Side-chain preferences of a nanobody designed against an Acidovorax DUF6916 protein

The target is a DUF6916 domain-containing protein from Acidovorax, or possibly one domain of it: MSTTFEPVSAVVGSRFVAHTQHGPVELVLTEATERERGHLPEQFRTPFSLLFHGPDQPRLSQDTYTLDHSELGRVQWMLVPVMPDTRTPNVARYEALFG

The starting binder is a nanobody of 120 residues: QVQLQESGGGLVQPGGSLRLSCTASESDVLILKMGWYRQISGKERELVARIAMRGRATDYSDSVKGRFTITRDNTKNTVYLQMNSLKRGDTAVYYCNARVLVGITPQDIWGQGTQVTVSS

Here is the predicted structure of the unmutated complex.
Amino acid sequence: MSTTFEPVSAVVGSRFVAHTQHGPVELVLTEATERERGHLPEQFRTPFSLLFHGPDQPRLSQDTYTLDHSELGRVQWMLVPVMPDTRTPNVARYEALFG
Amino acid sequence: QVQLQESGGGLVQPGGSLRLSCTASESDVLILKMGWYRQISGKERELVARIAMRGRATDYSDSVKGRFTITRDNTKNTVYLQMNSLKRGDTAVYYCNARVLVGITPQDIWGQGTQVTVSS
């Protein structure tokens, strides 16, 4: 079964662990947002995005990571680095897109 | 530092309604979730309702589902708890909570508490 919005949105604020070649990296899911369907036929799910905060070091490159979460178990999601918030420049941010 | 301003509460008869509100001060920390916990006399604090500030998730304890509704107004950084069909068992101190992120460390911020008394 593919990833759906409702279970992930329920865990906003929780910790994920991304497994990298240099060890585990903690991430916090900070936002889950459904996007507009536009003209998508009803049988397709609504697209959504997730935003994660991570430590300043290490900074993760764009890749598919195995992530562990206490409620969701093990998932494999592509994370794309995005620009830091100017108010917190030492917090890395990553986006995962679905749909 | 986030500060929480609570309002609402008071005395109401069984079957009545009350509306609580909680406003978070502006700050440079990210607020992840806001909501209410309650402390019934002699018991530990328990979740009542909470809402994600940057998503659409809501969470309710089983004891309040269908009677209480949590909503938010992000333009005012405020959440509301509409409490309907109140029962004597809802009598408690209700605490606003904000779960914030400092760096990547989640922390809880608590309000002072608001007494809700359901009595005939």
């Amino acid at each position: 079964m593919s990833t759906t919005f409702e279970p992930v949105s329920a865990v906003v604020g929780s910790r994920f662990v991304a497994h990298t070649q240099h060890g585990p990296v903690e991430l916090v899911l900070t936002e889950a947002t459904e996007r507009e369907r536009g003209h998508l036929p009803e049988q397709f799910r609504t697209p959504f995005s997730l935003l994660f905060h991570g430590p300043d070091q290490p900074r993760l490159s764009q890749d598919t990571y195995t992530l562990d979460h206490s409620e969701l178990g093990r998932v494999q999601w592509m994370l794309v680095p995005v620009m830091p918030d100017t108010r917190t420049p030492n917090v890395a941010r990553y986006e995962a897109l679905f749909g | 530092q986030v500060q929480l301003q609570e309002s609402g509460g008071g005395l109401v008869q069984p079957g009545g309604s009350l509306r609580l509100s909680c406003t978070a001060s502006e700050s440079d920390v990210l607020i992840l979730k806001m909501g209410w916990y309650r402390q019934i006399s002699g018991k530990e604090r328990e979740l009542v309702a909470r809402i994600a500030m940057r998503g659409r998730a809501t969470d309710y304890s089983d004891s309040v589902k269908g009677r209480f509704t949590i909503t938010r107004d992000n333009t005012k950084n405020t959440v509301y708890l509409q409490m309907n069909s109140l029962k004597r068992g809802d009598t408690a101190v209700y605490y606003c909570n904000a779960r914030v992120l400092v760096g990547i460390t989640p922390q809880d911020i608590w309000g002072q508490g608001t007494q809700v008394t359901v009595s005939s």

Both chains are numbered sequentially, without an antibody numbering scheme. All structures and binding outcomes described here come from computation rather than measurement.

The site spans a helix bearing target S9, strands bearing V28, T30, E31 and H53, and neighbouring loops. In the binder's CDR1, L30 and L32 lie against target T30, with L32 also covering G13, while K33 hydrogen-bonds to the backbone of target V12. In CDR2, R54 and R56 form salt bridges with target E31 and E34, respectively. In CDR3, L101 rests on target V28 and H53, and I104 on target H53, G54 and P55. Each candidate is made from and compared with the reference, the best design up to that point. Mutations always refer to the binder.

As a result of L32R+R56S+L101V, predicted affinity decreases. The candidate has no reliable pose, so only the old contacts can guide interpretation. Arginine brings charge to the leucine's place over target G13 and T30, serine cannot reproduce the salt bridge to target E34, and valine has less reach toward target V28 and H53. Any of these could contribute.

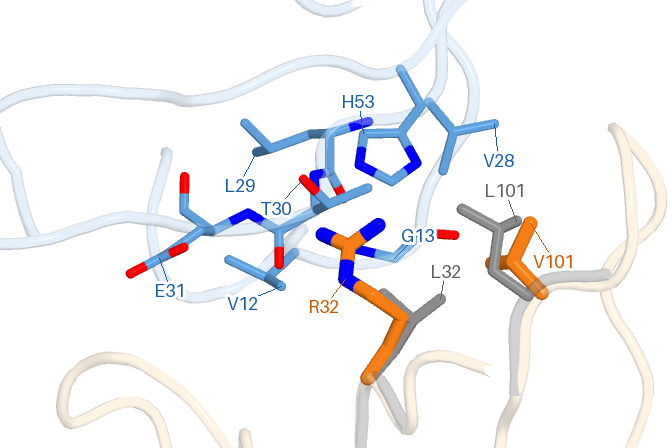
L101V and L32R laid onto the reference pose near target G13, V28, T30 and H53, with old side chains gray, new ones orange and target residues blue. The close-ups each come from a single predicted structure, whose polar contacts are dashed; the text goes by what most predictions agree on, which may be fewer bonds.

For I104L, the computed call is no difference. Leucine covers target H53, G54 and P55 as isoleucine does, and binder K33 gains a hydrogen bond to the backbone of target A10. The patch appears to accept either branching pattern, and the starting design remains the reference.

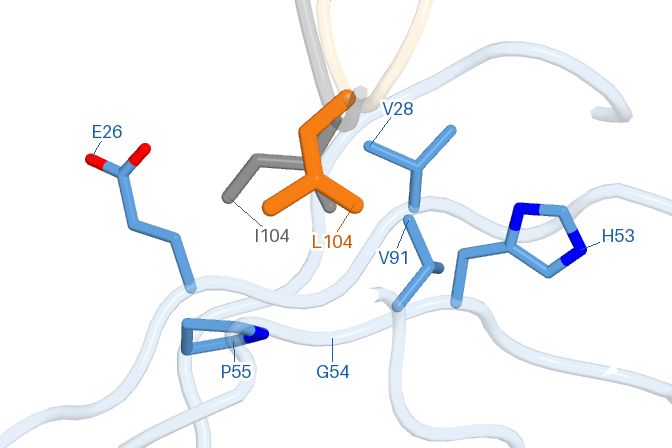
I104L beside target H53, G54 and P55.

The verdict on D28L+L32R+L101W is reduced predicted binding. Binder D28 only grazes target R87 and T88, whereas L32 and L101 sit firmly on the strands. No dependable pose emerges, but a charge at 32 or a bulky indole at 101 seems a likelier cause than the peripheral mutation.

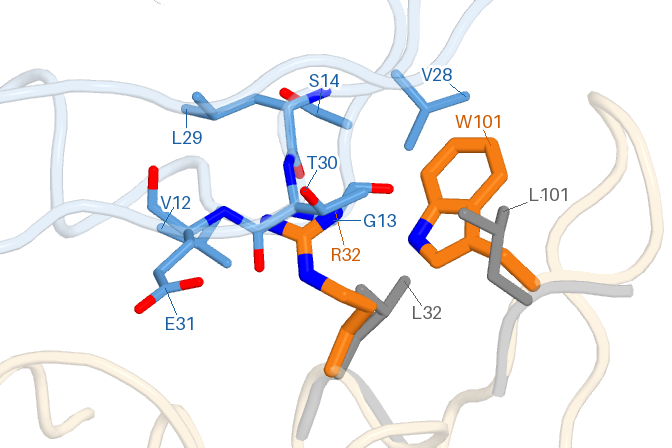
L101W and L32R laid onto the reference pose near target G13, V28 and T30.

As a result of L30Q+G103S+I104R, modelled affinity falls. Polar side chains replace the aliphatic ones on target T30 and on target H53, G54 and P55, while serine adds bulk where glycine skims target H53 and V91. Lost nonpolar contact is a plausible explanation, although the pose is too uncertain to confirm it.

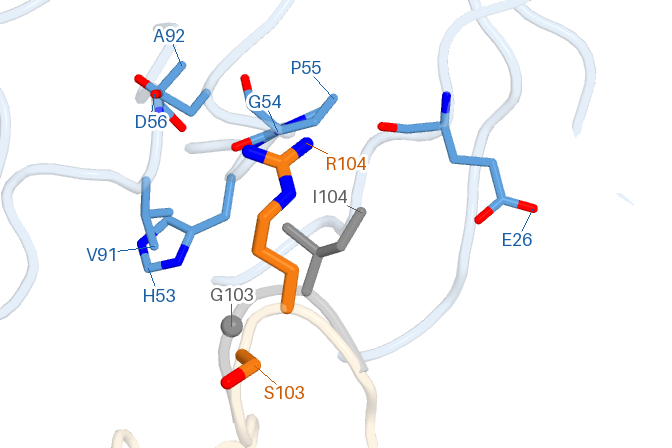
I104R and G103S laid onto the reference pose near target H53, G54, P55 and V91.

For L32R+R54H+R56Y, the prediction is worse binding, again without a trustworthy pose. The CDR2 arginines pair with target E31 and E34, and neither a mostly neutral histidine nor a tyrosine is likely to substitute electrostatically. Because L32R is also present, the loss cannot be assigned to those salt bridges.

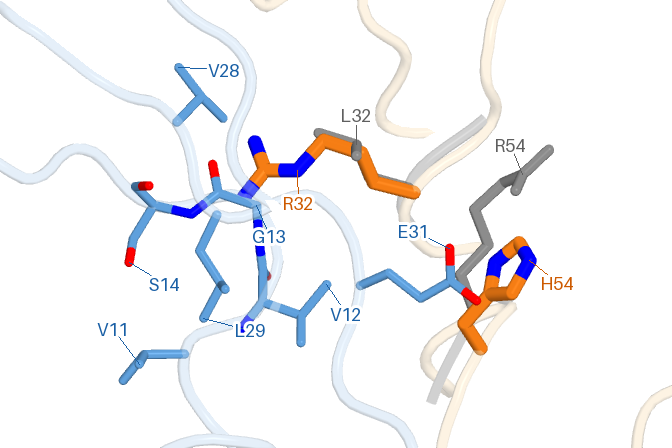
R54H and L32R laid onto the reference pose near target G13, V28 and E31.

The verdict on I104L+P106L+Q107E is improved predicted binding. Position 104 keeps its contacts, and position 107 makes no persistent contact before or after. At 106, proline only brushes target R15, whereas leucine settles against it, perhaps using the nonpolar stem of the arginine. Since I104L alone is neutral, this contact is the most evident explanation, though Q107E may contribute. All three mutations enter the new reference.

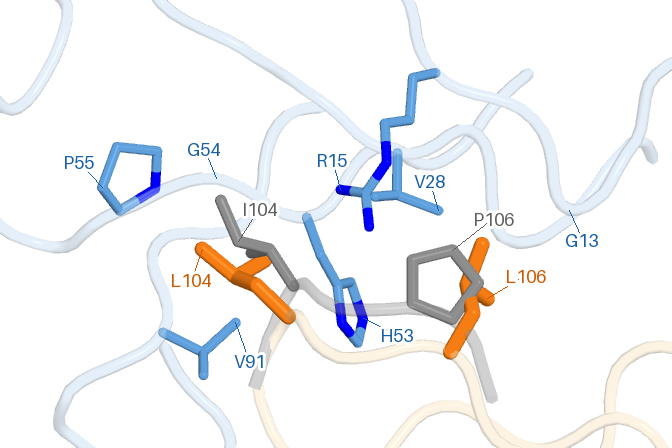
I104L and P106L with target R15, H53, G54 and P55.

As a result of D28N+A57I+L104P, expected affinity drops sharply, and the binder cannot be placed with confidence. Binder D28 has no regular partner, but A57 lies against target S9, where isoleucine may be too large. Proline at 104 shortens the side chain covering target H53, G54 and P55 and constrains the backbone, which could reshape CDR3.

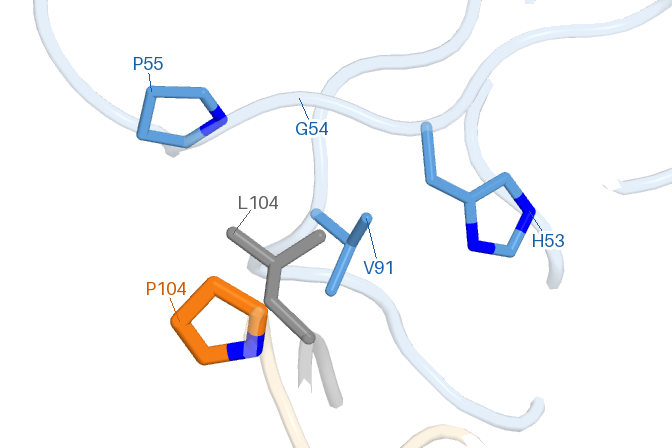
L104P beside target H53, G54, P55 and V91.

For L104H, the computed call is worse. This single mutation leaves no reliable pose, showing that position 104 matters in its own right. The patch formed by target H53, G54 and P55 apparently suits an aliphatic chain better than a flat, polar imidazole, which fits the losses in candidates carrying arginine or proline there.

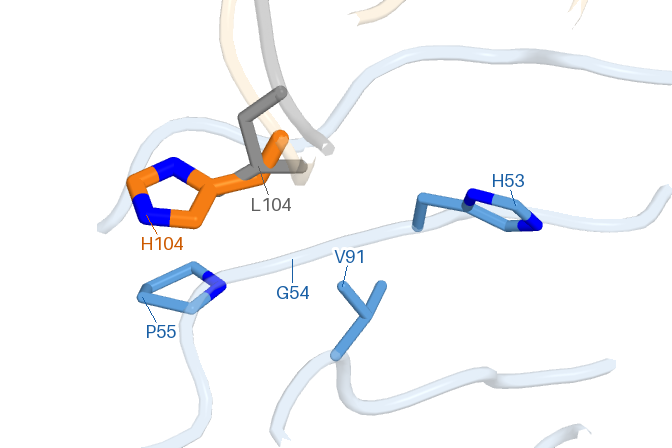
L104H beside target H53, G54, P55 and V91.

The verdict on S27P+L30H+G55H is greatly reduced predicted binding. Binder S27 has no lasting contact in this reference, L30 rests on target T30, and G55 lies just within reach of target A32. Histidine could be too polar at 30 or too large at 55, and proline could distort CDR1. With no credible pose, these possibilities remain unresolved.

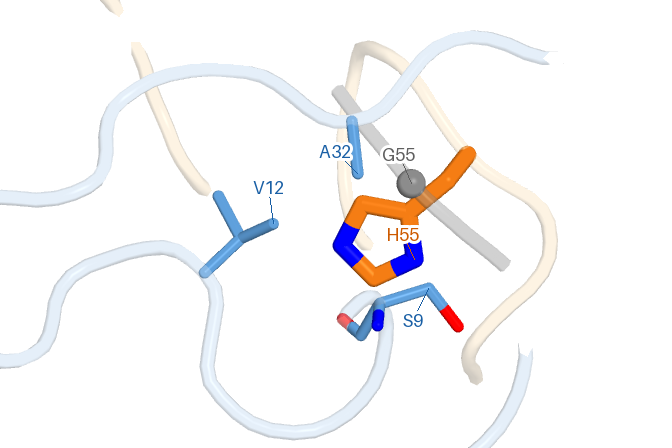
G55H near target S9, V12 and A32.

As a result of G55A, predicted affinity increases greatly. Where glycine makes only marginal contact with target A32, alanine nestles against target S9, V12 and A32, and neighbouring binder R56 gains a backbone hydrogen bond to target S9. The methyl group probably fills a small hollow between helix and strand, and it may also steady CDR2 by restricting the backbone. This candidate becomes the reference.

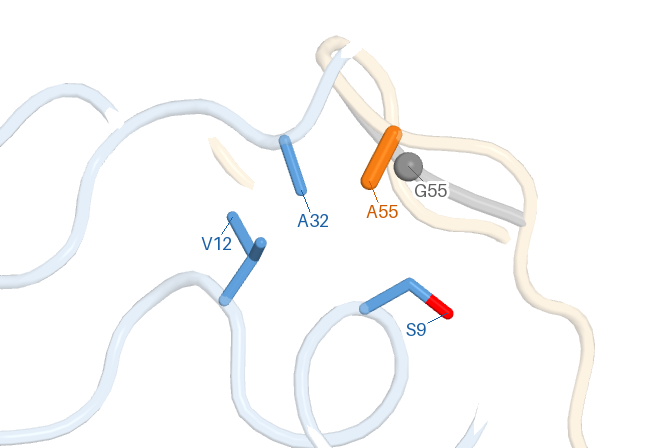
G55A among target S9, V12 and A32.

For L30Q+K33D+T105E, the prediction is much worse binding. Glutamine only skims target T30, and aspartate loses the lysine's hydrogen bond to the backbone of target A10, as expected of a side chain that cannot donate one. Position 105 stays at the fringe of target R15, with no salt bridge from the glutamate. Binder A55 also loses target A32, and binder L106 loses target G13 and R15, suggesting that the interface loosens broadly.

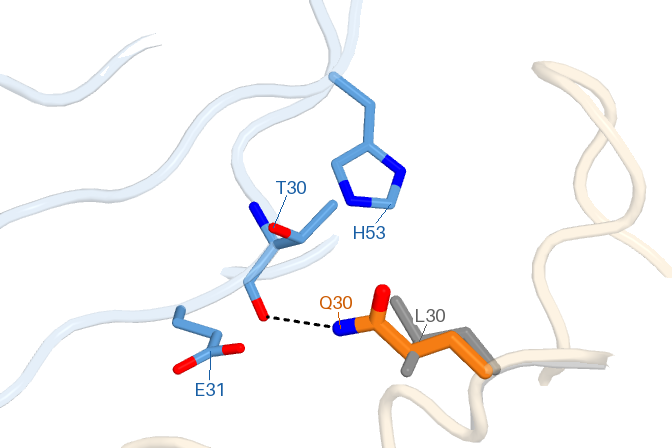
L30Q near target T30, E31 and H53.

The verdict on L32I+A55M+A57P is a large loss of predicted binding, with no dependable pose. Methionine may overfill the space that alanine occupies among target S9, V12 and A32. However, isoleucine also changes the shape presented to target G13 and T30, and proline constrains CDR2 beside target S9 and A10, so no single cause is established.

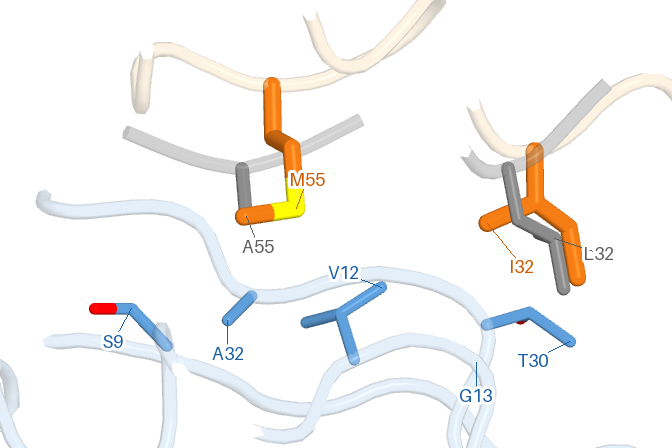
A55M and L32I near target S9, V12, G13, T30 and A32.

As a result of R56S, modelled affinity holds. In the reference, arginine lies on target F5, forms salt bridges with target E6 and E34, and makes its backbone hydrogen bond to target S9. Serine retains only glancing contacts, and binder A55 also loses its packing on target S9. The contacts do not explain the tolerance, although exposed salt bridges often contribute little because water competes for both partners. The reference keeps R56.

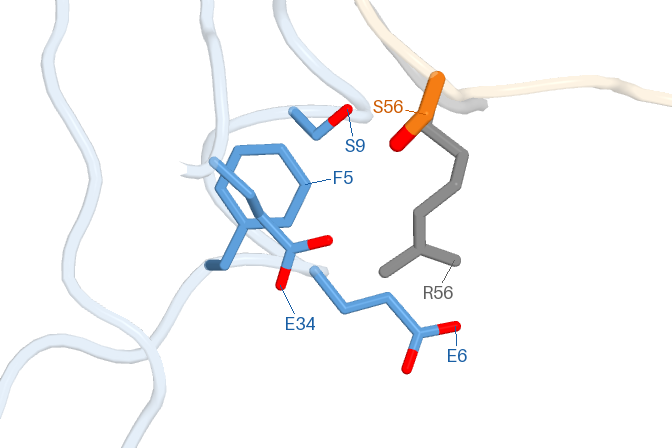
R56S with target F5, E6, S9 and E34.

For L30I+A55G+R56S, the computed call is worse. Isoleucine leaves target T30 for a faint contact with target H53, and glycine gives up alanine's packing. Serine hydrogen-bonds to the backbone of target A32 and E34, while binder R54 loses its own backbone bond to target A32. Given that R56S alone is neutral and G55A strongly favourable, removing the methyl probably explains much of the decline, with L30I possibly adding to it.

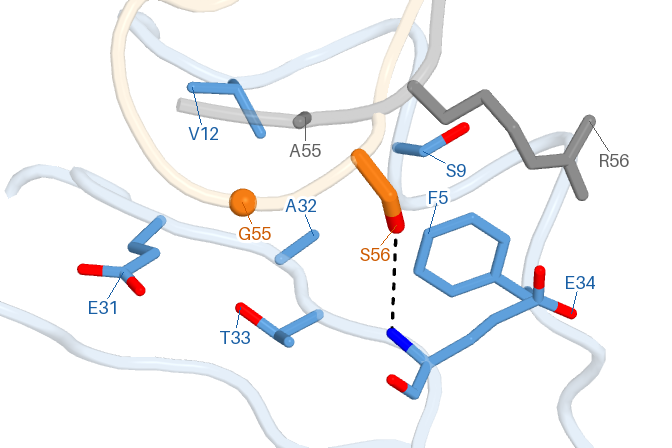
R56S and A55G near target F5, S9, V12, A32 and E34.

The verdict on D28I+R99K+L104M is improved predicted binding. Isoleucine at 28 makes a slight new contact with target T88, and lysine at 99 remains as marginal to target G13 as the arginine. Methionine keeps target H53, G54 and P55 and also reaches target L27, although the backbone hydrogen bond from 104 to target R15 disappears, as does the packing of binder L106 on target G13. The longer, flexible chain may fit this patch better, but its effect is not isolated. All three mutations pass into the reference.

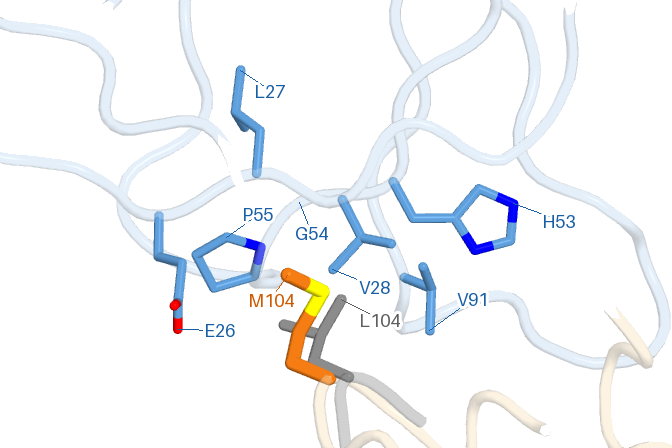
L104M with target L27, H53, G54 and P55.

As a result of L32R+L101Y+L106M, expected affinity falls steeply, and the pose becomes unreliable. The mutations replace the leucines on target G13 and T30, on target V28 and H53, and on target R15. Every candidate containing L32R fares worse, which suggests that charge is unwelcome there, although that mutation never appears alone.

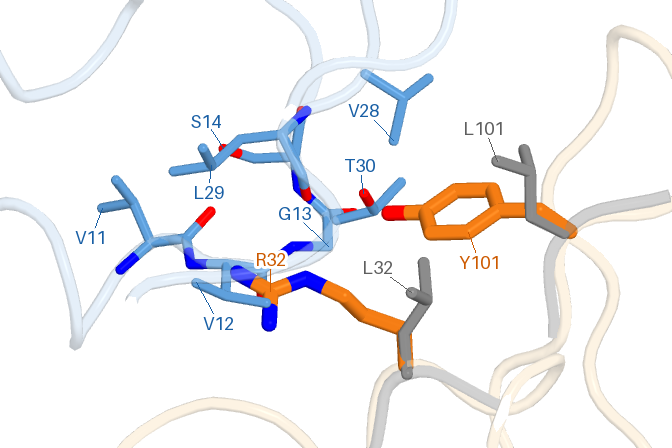
L101Y and L32R laid onto the reference pose near target G13, V28 and T30.

For R56W, the prediction is worse binding. Tryptophan lies against target F5 and E34 and keeps the backbone bond to target S9, but the salt bridges vanish and binder A55 loses target A32. Serine gives up the same salt bridges without penalty in an earlier reference, so charge alone is an unlikely explanation. The rigid indole may instead disturb how CDR2 is seated.

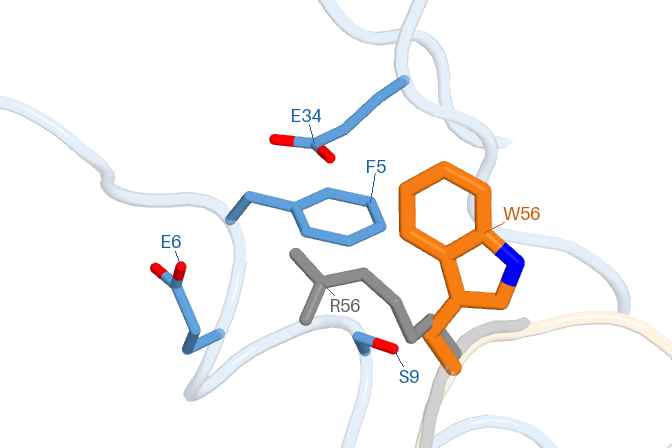
R56W with target F5, E6, S9 and E34.

The best design overall carries D28I+G55A+R99K+I104M+P106L+Q107E. It has a confidently modelled interface and is predicted to bind far better than the starting nanobody: QVQLQESGGGLVQPGGSLRLSCTASESIVLILKMGWYRQISGKERELVARIAMRARATDYSDSVKGRFTITRDNTKNTVYLQMNSLKRGDTAVYYCNAKVLVGMTLEDIWGQGTQVTVSS

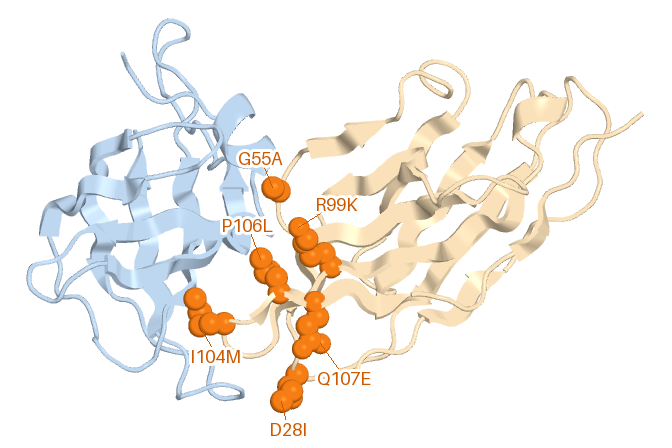
The final complex, with the target pale blue, the binder pale orange and side chains that differ from the start as orange spheres.

The predictions favour a binder that covers this site with closely fitted nonpolar side chains. The clearest preferences are alanine at binder position 55, against target S9, V12 and A32, and a sizeable aliphatic residue at 104, over target H53, G54 and P55. Methionine, which also reaches target L27, serves there in the best design. On evidence from combined mutations, the predictions also favour leucines at binder positions 30 and 32 over target T30 and G13, at 101 over target V28 and H53, and at 106 against target R15.

Polar contacts accompany this packing. Binder R54 lies on target E31 and hydrogen-bonds to the backbone of target A32, while binder R56 pairs with target E6 and E34 but can give way to serine. Single mutations argue against glycine at 55, histidine at 104 and tryptophan at 56. Less directly, the predictions discourage bulk at 55, aromatic rings at 101, polar or charged residues at 30 and 32, aspartate at 33, and new prolines in the binding loops.